# Shaping a minibinder against the helical surface of RecX

The surface this binder covers is a stretch of helices and short connecting loops on regulatory protein RecX from Adlercreutzia. The target sequence used here may represent just one domain of the protein.

Target sequence: MEVDIETLGATEQQDAAFAKVLRCASAAEQSSLKMRKKLSDAGFSSDAIEFALQKAQRVGAIDDVRYAECLVRSHALAGKGMEFAKREVAALGLDIDDLEAYQAYQDAGEHAHIEAAYDILSRHPIRARDARAAAFRKLLAKGYRGDIASKAVSLWMEQRDNGV

The starting design is a minibinder of 91 residues: DEEDENERILQKIQRILDKLEDIFDAILRAIIRAARRLPDDDRRERIKRRVLRARKAFQRFLFRLRAFFVALLFGDDILDAVAGFDDDDLR

Co-folded model of the target and the binder:
């Protein structure tokens, strides 16, 4: 059943928008950017959206730094690269270099990142005619920077040629 | 004024929950580090998968806790939603 947001008075829209923020935040970590889009798509006025987001941030239901730290940690634990996370963090107006989770990721060093990318290729058969290009695209899709991806693909190709 | 005090209390609660999340993540990182010493690739991968699942479950628990305390201080409607929320809402 659709709720007709446009018939609500200003205070009622503010309360409804804030309730929607809390409901969404209880299910998953939310960024202010994503939540603004959800509220806009639901038909809330700009004033109601801004009120709800400011209140949510004051009470800690939305915290863009916490969201960004969570995102980076999830990518690291999953063995992914950081290129997509960088874009999302930048879209929030944050500097990824200030995040503790990213500093920890960088401290592991280039060799660790190449090794993680290589492990992805080792576990997933690639049966394309151009195995090098397919492997490279796969690592880019996993968020790896091109230089890391290229080095991991080269190492992987050497192992394939040796019959591994 | 009462709303301002509730905000301060809630901010303290959120900071405590942030610390709890950090401690849990540190424990998970230590488990992965210890697993690297195991000789069996299959066992290492199983532990990594279990760690990722445990992190997801703990994050869901923390999301519910954060929302619960917000609802406790700011309104009954969201408390009912958190207490009775559908599994589909967690996805």
């Amino acid at each position: 059943m659709e709720v007709d947001i446009e018939t609500l008075g200003a205070t009622e829209q503010q309360d409804a928008a804030f309730a929607k923020v809390l409901r969404c935040a209880s299910a998953a970590e939310q960024s202010s950017l994503k939540m603004r889009k959800k509220l806009s798509d639901a038909g809330f006025s700009s004033d109601a959206i801004e009120f709800a987001l400011q209140k949510a941030q004051r009470v800690g239901a939305i915290d863009d730094v916490r969201y960004a730290e969570c995102l980076v940690r999830s990518h690291a634990l999953a063995g992914k690269g950081m290129e997509f996370a960088k874009r999302e963090v930048a879209a929030l107006g944050l500097d990824i270099d200030d995040l503790e989770a990213y500093q920890a990721y960088q401290d592991a060093g280039e060799h660790a990142h190449i090794e993680a990318a290589y492990d992805i290729l080792s576990r997933h058969p690639i049966r394309a005619r151009d195995a090098r290009a397919a492997a490279f695209r796969k690592l880019l899709a996993k968020g790896y920077r091109g230089d890391i991806a290229s080095k991991a693909v080269s190492l992987w190709m050497e192992q394939r040629d040796n019959g591994v | 004024d009462e709303e301002d005090e509730n905000e301060r209390i809630l901010q303290k609660i959120q900071r405590i929950l942030d610390k709890l999340e950090d401690i849990f993540d540190a424990i998970l990182r230590a488990i992965i580090r210890a697993a690297r010493r195991l000789p069996d690739d299959d066992r290492r991968e199983r532990i990594k998968r279990r760690v990722l699942r445990a992190r997801k479950a703990f994050q869901r628990f923390l999301f519910r806790l954060r929302a619960f305390f917000v609802a406790l201080l700011f309104g009954d409607d969201i408390l009912d939603a958190v207490a009775g929320f559908d599994d589909d809402d967690l996805r």

Every structure and binding effect described here comes from a computer model, and none has been measured. Each candidate makes one change to the parent sequence, meaning the best design so far, and a change is carried forward only if it improves predicted binding.

## Along the binder's first helix

What does p.Gln11Glu do? It puts a negative charge in the first helix. The starting design cannot be placed reliably on RecX, so binder Gln11 has no contacts to compare against.

Result: Predicted binding is about the same, and the change is dropped. Binder Glu11 finds no consistent partner on the target, which may be why the charge matters little.

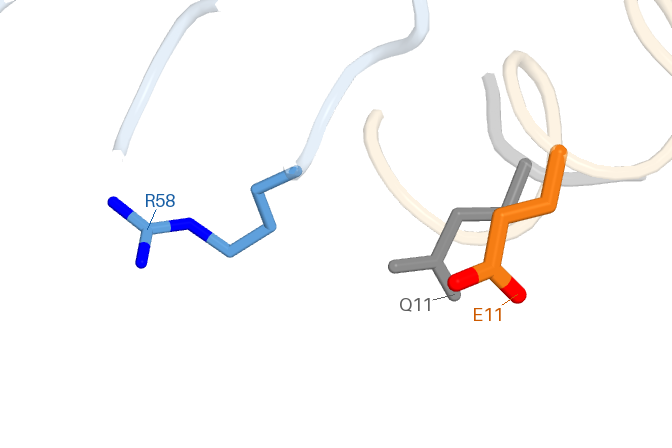
A close-up of p.Gln11Glu with target Arg58, showing the old side chain in gray, the new one in orange and the target in blue. Only one of the repeated predictions is pictured each time, with dashes for its possible hydrogen bonds; some don't hold up in repeat predictions, and the text doesn't count them.

What about the opposite swap, p.Glu7Gln, one turn earlier? With the parent sequence's placement still uncertain, binder Glu7 has no known partners.

Result: Predicted affinity hardly moves, so Glu7 stays. The glutamine rests against target Arg58 and hydrogen-bonds to its backbone, but this brings no clear benefit.

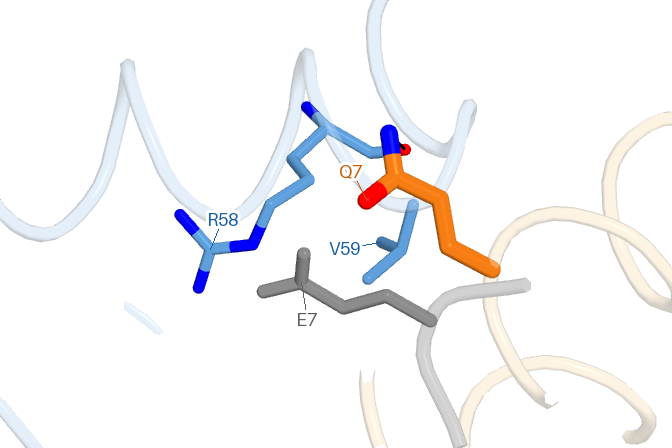
The change p.Glu7Gln, with target Arg58 and Val59.

How does p.Arg29Met fare? It replaces a long, positive side chain with a flexible, nonpolar one. Again, no contacts can be assigned to the old residue.

Result: Predicted binding is far stronger, and this candidate becomes the parent sequence. Binder Met29 lies against target Ala76 and Leu77. These nonpolar side chains offer nothing to compensate for burying a charge, so methionine probably covers them at a much lower cost than arginine could.

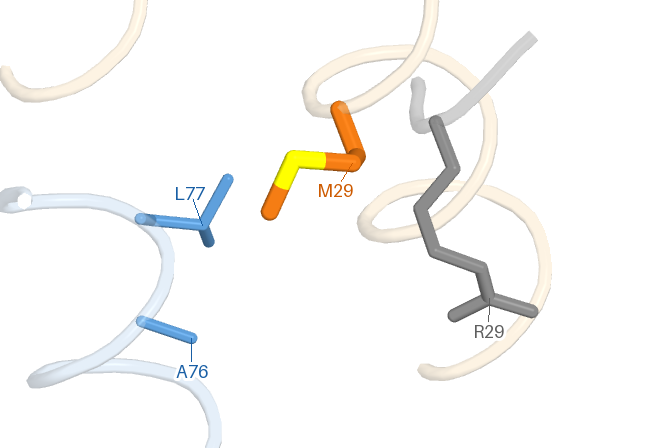
The change p.Arg29Met, with target Ala76 and Leu77.

## Across the three helices

Does a hydroxyl group matter in p.Ala71Ser? Binder Ala71, in the second helix, makes no lasting contact with RecX.

Result: The change is predicted to diminish binding and is discarded. Ser71 has no lasting contact either. Elsewhere, binder Asp18 gains a salt bridge to target Arg66, binder Val82 and Phe85 meet target Ala19 and Ile5 respectively, and binder Arg55 is no longer close to the like charge of target Arg73. These shifts look helpful and do not explain the loss. One possibility is that serine supports the helix less well than alanine.

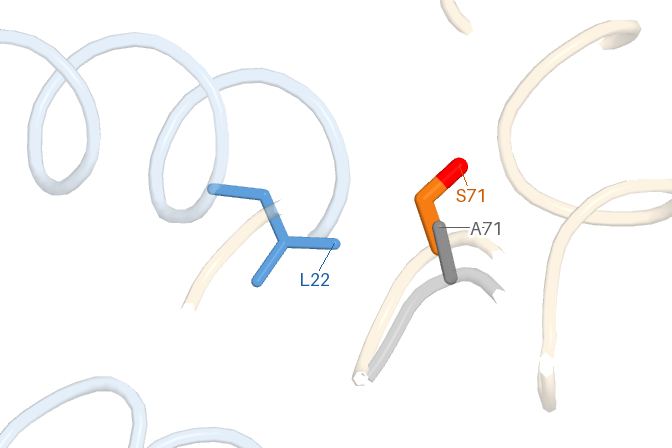
The change p.Ala71Ser, with target Leu22.

What happens with p.Asp22Val? Binder Asp22, in the first helix, forms a salt bridge with target Arg73.

Result: Predicted affinity increases greatly, and Val22 joins Met29 in the parent sequence. The valine only grazes target Arg73. Binder Arg36 now reaches target Ala116, while binder Glu21 comes near the like charge of target Glu29.

These contacts do not readily account for so large a gain. Position 22 is surrounded by the binder's acidic Asp18, Glu21 and Asp25, so removing its charge may ease repulsion within the helix while leaving other partners for target Arg73.

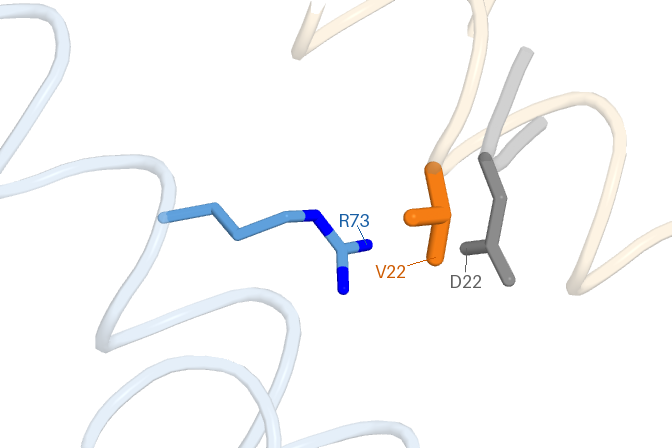
The change p.Asp22Val, with target Arg73.

What does one more carbon do in p.Val82Ile? Binder Val82 sits in the third helix and just brushes target Arg23.

Result: Predicted binding is essentially unchanged, and Val82 is retained. The isoleucine settles against target Leu22, a reasonable nonpolar pairing that appears to add little.

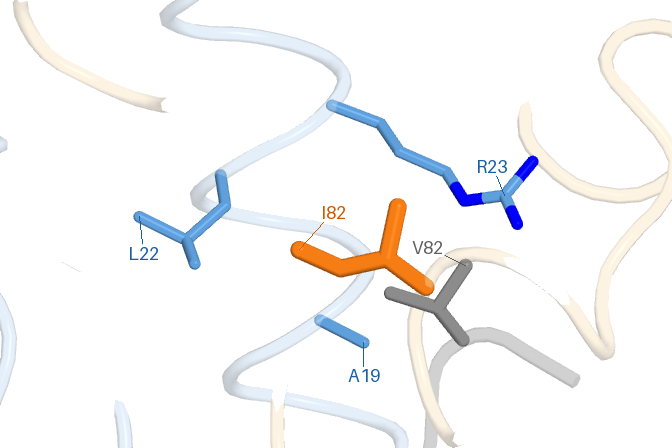
The change p.Val82Ile, with target Ala19, Leu22 and Arg23.

How does the second helix respond to p.Phe63Leu? The ring of binder Phe63 lies across target Ser26, Ala27, Ala28 and Glu29, where a helix runs into a loop.

Result: The candidate is predicted to bind about as tightly, and the parent sequence keeps Phe63. Leucine holds the same contacts except for target Ala27. Binder Arg55 gains a hydrogen bond to the backbone of target Cys70, while binder Val70 loses touch with target Phe18. A large nonpolar side chain seems sufficient here, even without a ring.

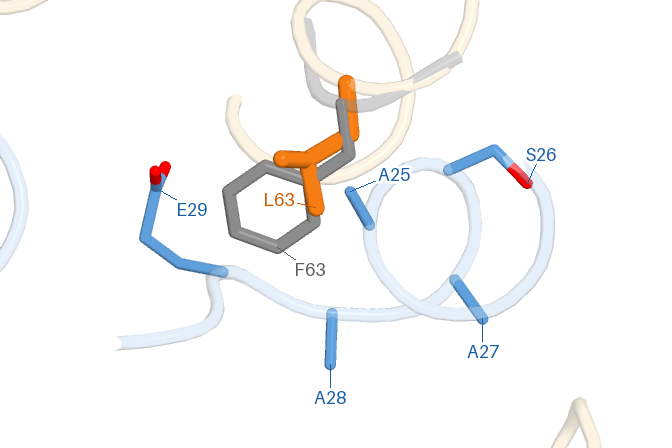
The change p.Phe63Leu, with the target stretch from Ala25 to Glu29.

## The tail and the second helix

Does side-chain branching matter in p.Leu90Ile? Binder Leu90, in the C-terminal tail, leans on target Ala27.

Result: Predicted affinity stays level, and the change is not kept. Ile90 leans on target Arg23 instead, and binder Asp89 loses its salt bridge to that arginine. The tail may simply be trading one arrangement for a comparable one.

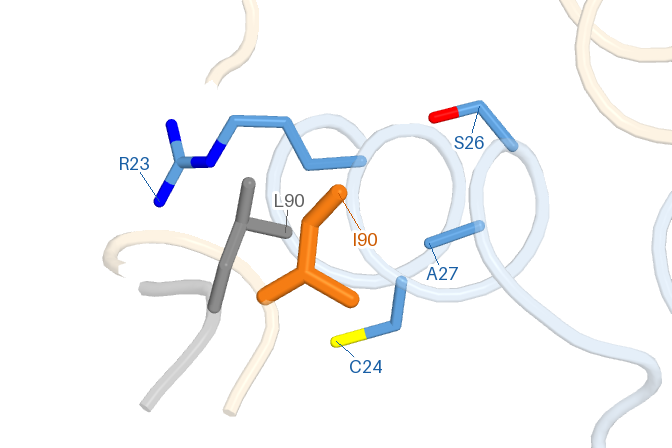
The change p.Leu90Ile, with target Arg23, Cys24, Ser26 and Ala27.

What comes of p.Gln59Met, which swaps a polar side chain for a nonpolar one? Binder Gln59, in the second helix, makes only glancing contact with target Cys70.

Result: There is little difference in predicted binding, so Gln59 remains. Methionine touches target Cys70 just as lightly, and binder Asp18 stops resting against target Arg66. The glutamine's amide appears dispensable.

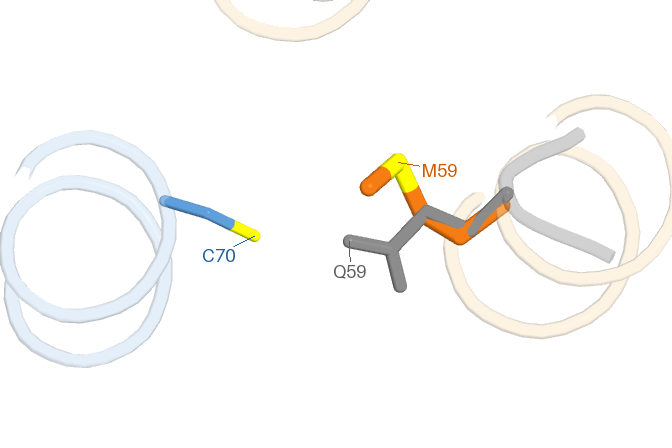
The change p.Gln59Met, with target Cys70.

And what of p.Gln59Lys? This puts a positive charge in place of the same glutamine at the edge of target Cys70.

Result: This candidate is predicted to bind more weakly and is set aside. Lysine also only skims target Cys70, so direct contact does not explain the difference. Since the similarly long but neutral methionine is tolerated, charge is the likelier cause. Target Arg66 and Arg73 flank Cys70 along its helix and could repel a lysine.

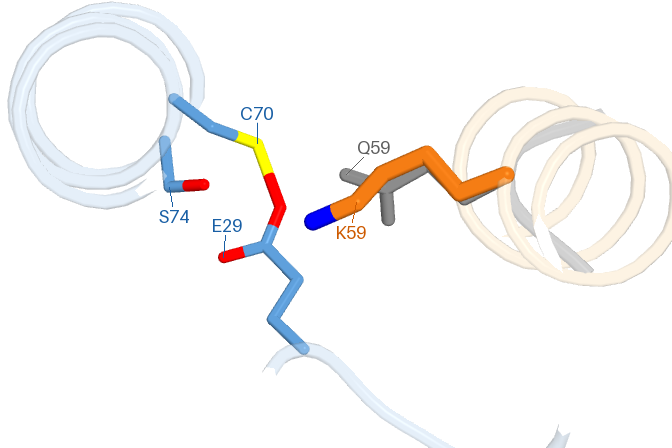
The change p.Gln59Lys, with target Glu29, Cys70 and Ser74.

What follows from p.Lys48Leu, earlier in the second helix? Binder Lys48 lies against target Ala78 and hydrogen-bonds to its backbone, with the positive charge of target Arg123 close by.

Result: The change is predicted to boost binding, and Leu48 enters the parent sequence alongside Val22 and Met29. The leucine makes only light contact with target Leu77 and Arg123, while binder Arg44 gains a hydrogen bond to target Ser122. With so little new packing, relief of charge repulsion is a plausible reason, perhaps helped by the new hydrogen bond.

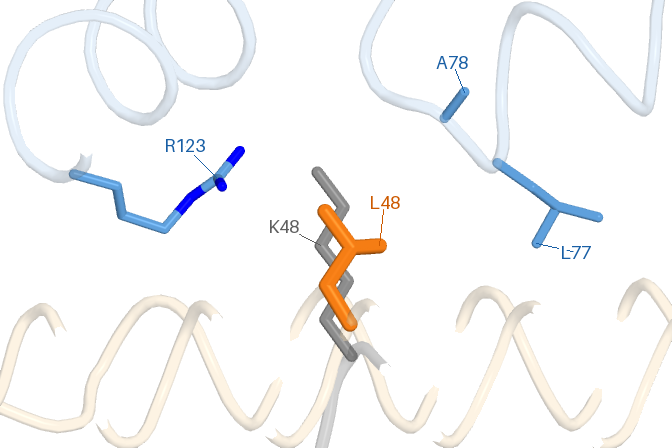
The change p.Lys48Leu, with target Leu77, Ala78 and Arg123.

## Around the rim of the interface

Does the longer acid of p.Asp89Glu make a difference? In the current parent sequence, binder Asp89 in the tail has no stable partner on RecX.

Result: Predicted binding is much as before, and Asp89 stays. Glutamate finds no stable partner either, so its extra reach apparently goes unused.

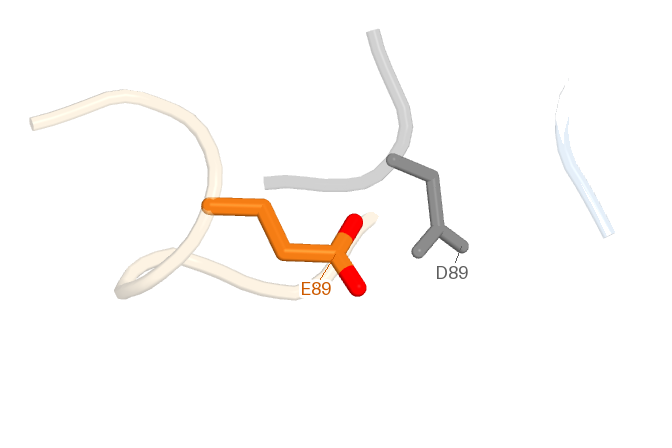
The change p.Asp89Glu, with the old binder overlaid on the new pose and no target residue near enough to draw.

What does added bulk do in p.Ala81Met? Binder Ala81, in the third helix, only just reaches target Ala19.

Result: Predicted affinity is similar, and the change is left behind. Met81 makes fuller contact with target Ala19, but covering so small a side chain may barely repay the cost of holding a flexible methionine still.

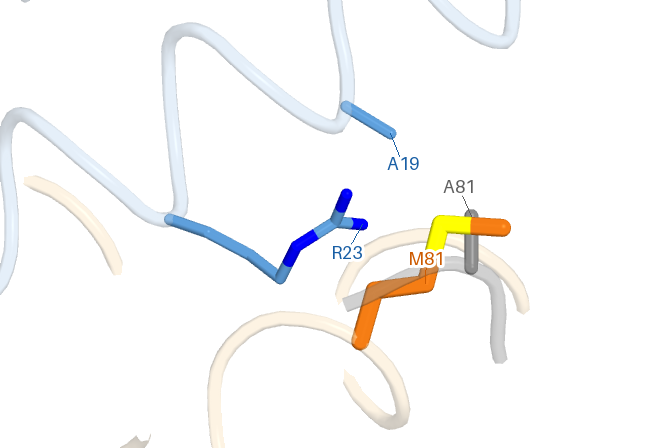
The change p.Ala81Met, with target Ala19 and Arg23 and the old binder overlaid on the new pose.

How does the tail take p.Leu90Met? In this parent sequence, binder Leu90 no longer has a consistent contact with the target.

Result: Predicted binding holds about steady, and Leu90 is retained. Methionine reaches target Ala27, but as with isoleucine here, a contact from the tail seems to count for little.

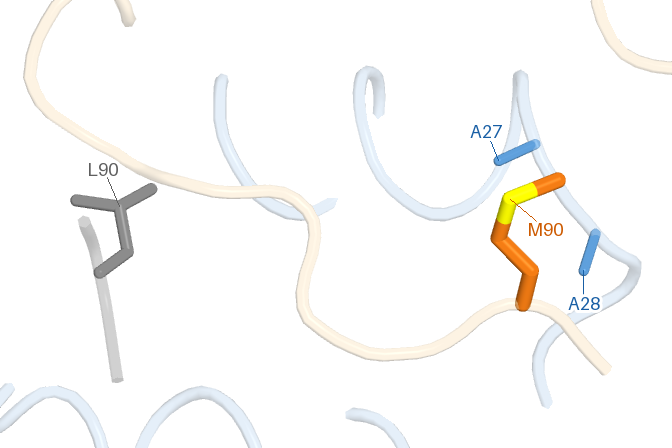
The change p.Leu90Met, with target Ala27 and Ala28 and the old binder overlaid on the new pose.

What is the effect of p.Asp41His, near the start of the second helix? Binder Asp41 sits against target Arg123.

Result: The change is predicted to be roughly neutral for binding and is not adopted. Histidine sits against the same arginine, suggesting that this contact does not require a negative charge. Farther away, binder Ile78 gains contact with target Ala19, and binder Phe74 loses contact with target Lys55.

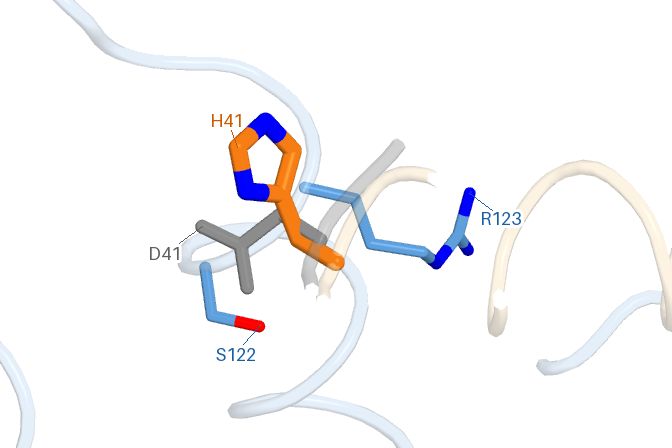
The change p.Asp41His, with target Ser122 and Arg123.

What about p.Leu90Ala? It trims binder Leu90, which has no regular partner on the target, down to a methyl group.

Result: Predicted affinity is about equal, and the parent sequence stands. Ala90 brushes target Ala27, Ala28, Gln30 and Lys38, and binder Arg91 gains a backbone hydrogen bond with target Lys38. Isoleucine, methionine and alanine all do about as well as leucine, which points to an adaptable tail.

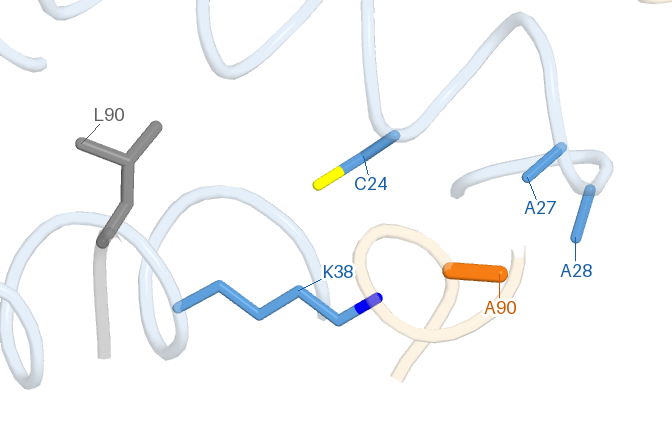
The change p.Leu90Ala, with target Cys24, Ala27, Ala28 and Lys38 and the old binder overlaid on the new pose.

Does exchanging a ring for a flexible chain matter in p.Phe85Met? Binder Phe85, in the loop after the third helix, lightly touches target Arg23.

Result: Predicted binding scarcely shifts, so Phe85 stays. Met85 makes no persistent contact with RecX, suggesting that the ring's light touch contributes little.

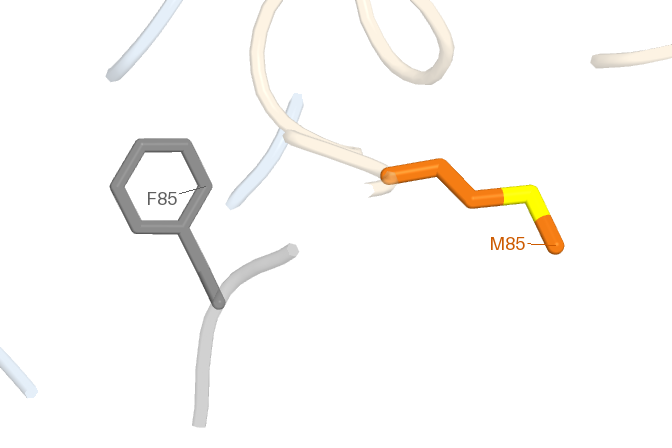
The change p.Phe85Met, with the old binder overlaid on the new pose and no target residue near enough to draw.

## The whole interface

The best design overall carries p.Asp22Val, p.Arg29Met and p.Lys48Leu. It is predicted to bind far more tightly than the starting design, and its interface is modelled with confidence.

Final sequence: DEEDENERILQKIQRILDKLEVIFDAILMAIIRAARRLPDDDRRERILRRVLRARKAFQRFLFRLRAFFVALLFGDDILDAVAGFDDDDLR

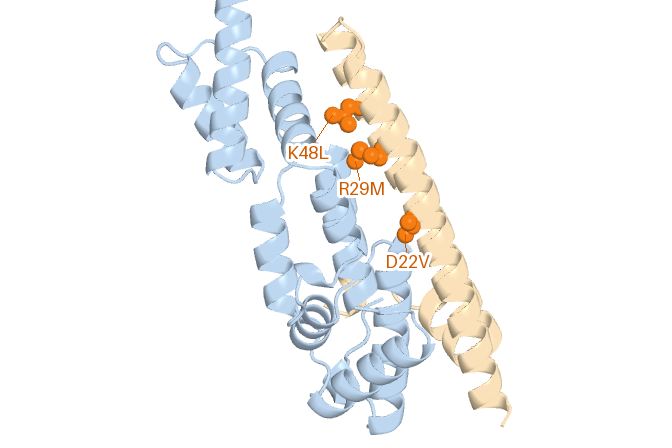
The final complex, with the target in pale blue, the binder in pale orange and the side chains that differ from the start as orange spheres.

The predictions favor a binder that covers two largely nonpolar patches. At one, binder Met29 lies on target Ala76 and Leu77, with binder Ile32 and Leu52 also meeting that leucine. At the other, binder Leu10, Ala67, Val70, Phe74, Ile78 and Val82 spread over target Phe18, Leu22 and Val59. Nearby, binder position 63 covers the target's Ser26 to Glu29 stretch and accepts phenylalanine or leucine.

Polar partners complete the modelled interface. Binder Glu7 pairs with target Arg58, binder Asp18 with target Arg66, binder Glu21 and Asp25 with target Arg73, and binder Glu45 with target Arg123. Binder Arg44 engages target Asp119 and Ser122. Most of the positions in these pairs and patches are not varied here, so their individual worth is uncertain.

Above all, the predictions favor uncharged, nonpolar side chains at binder positions 22, 29 and 48, even at the price of a salt bridge or hydrogen bond. They disfavor lysine at 59 and serine at 71, and show little preference among the tail changes tried. On this arginine-rich surface, they suggest covering the nonpolar patches and avoiding positive charges that lack an acidic partner.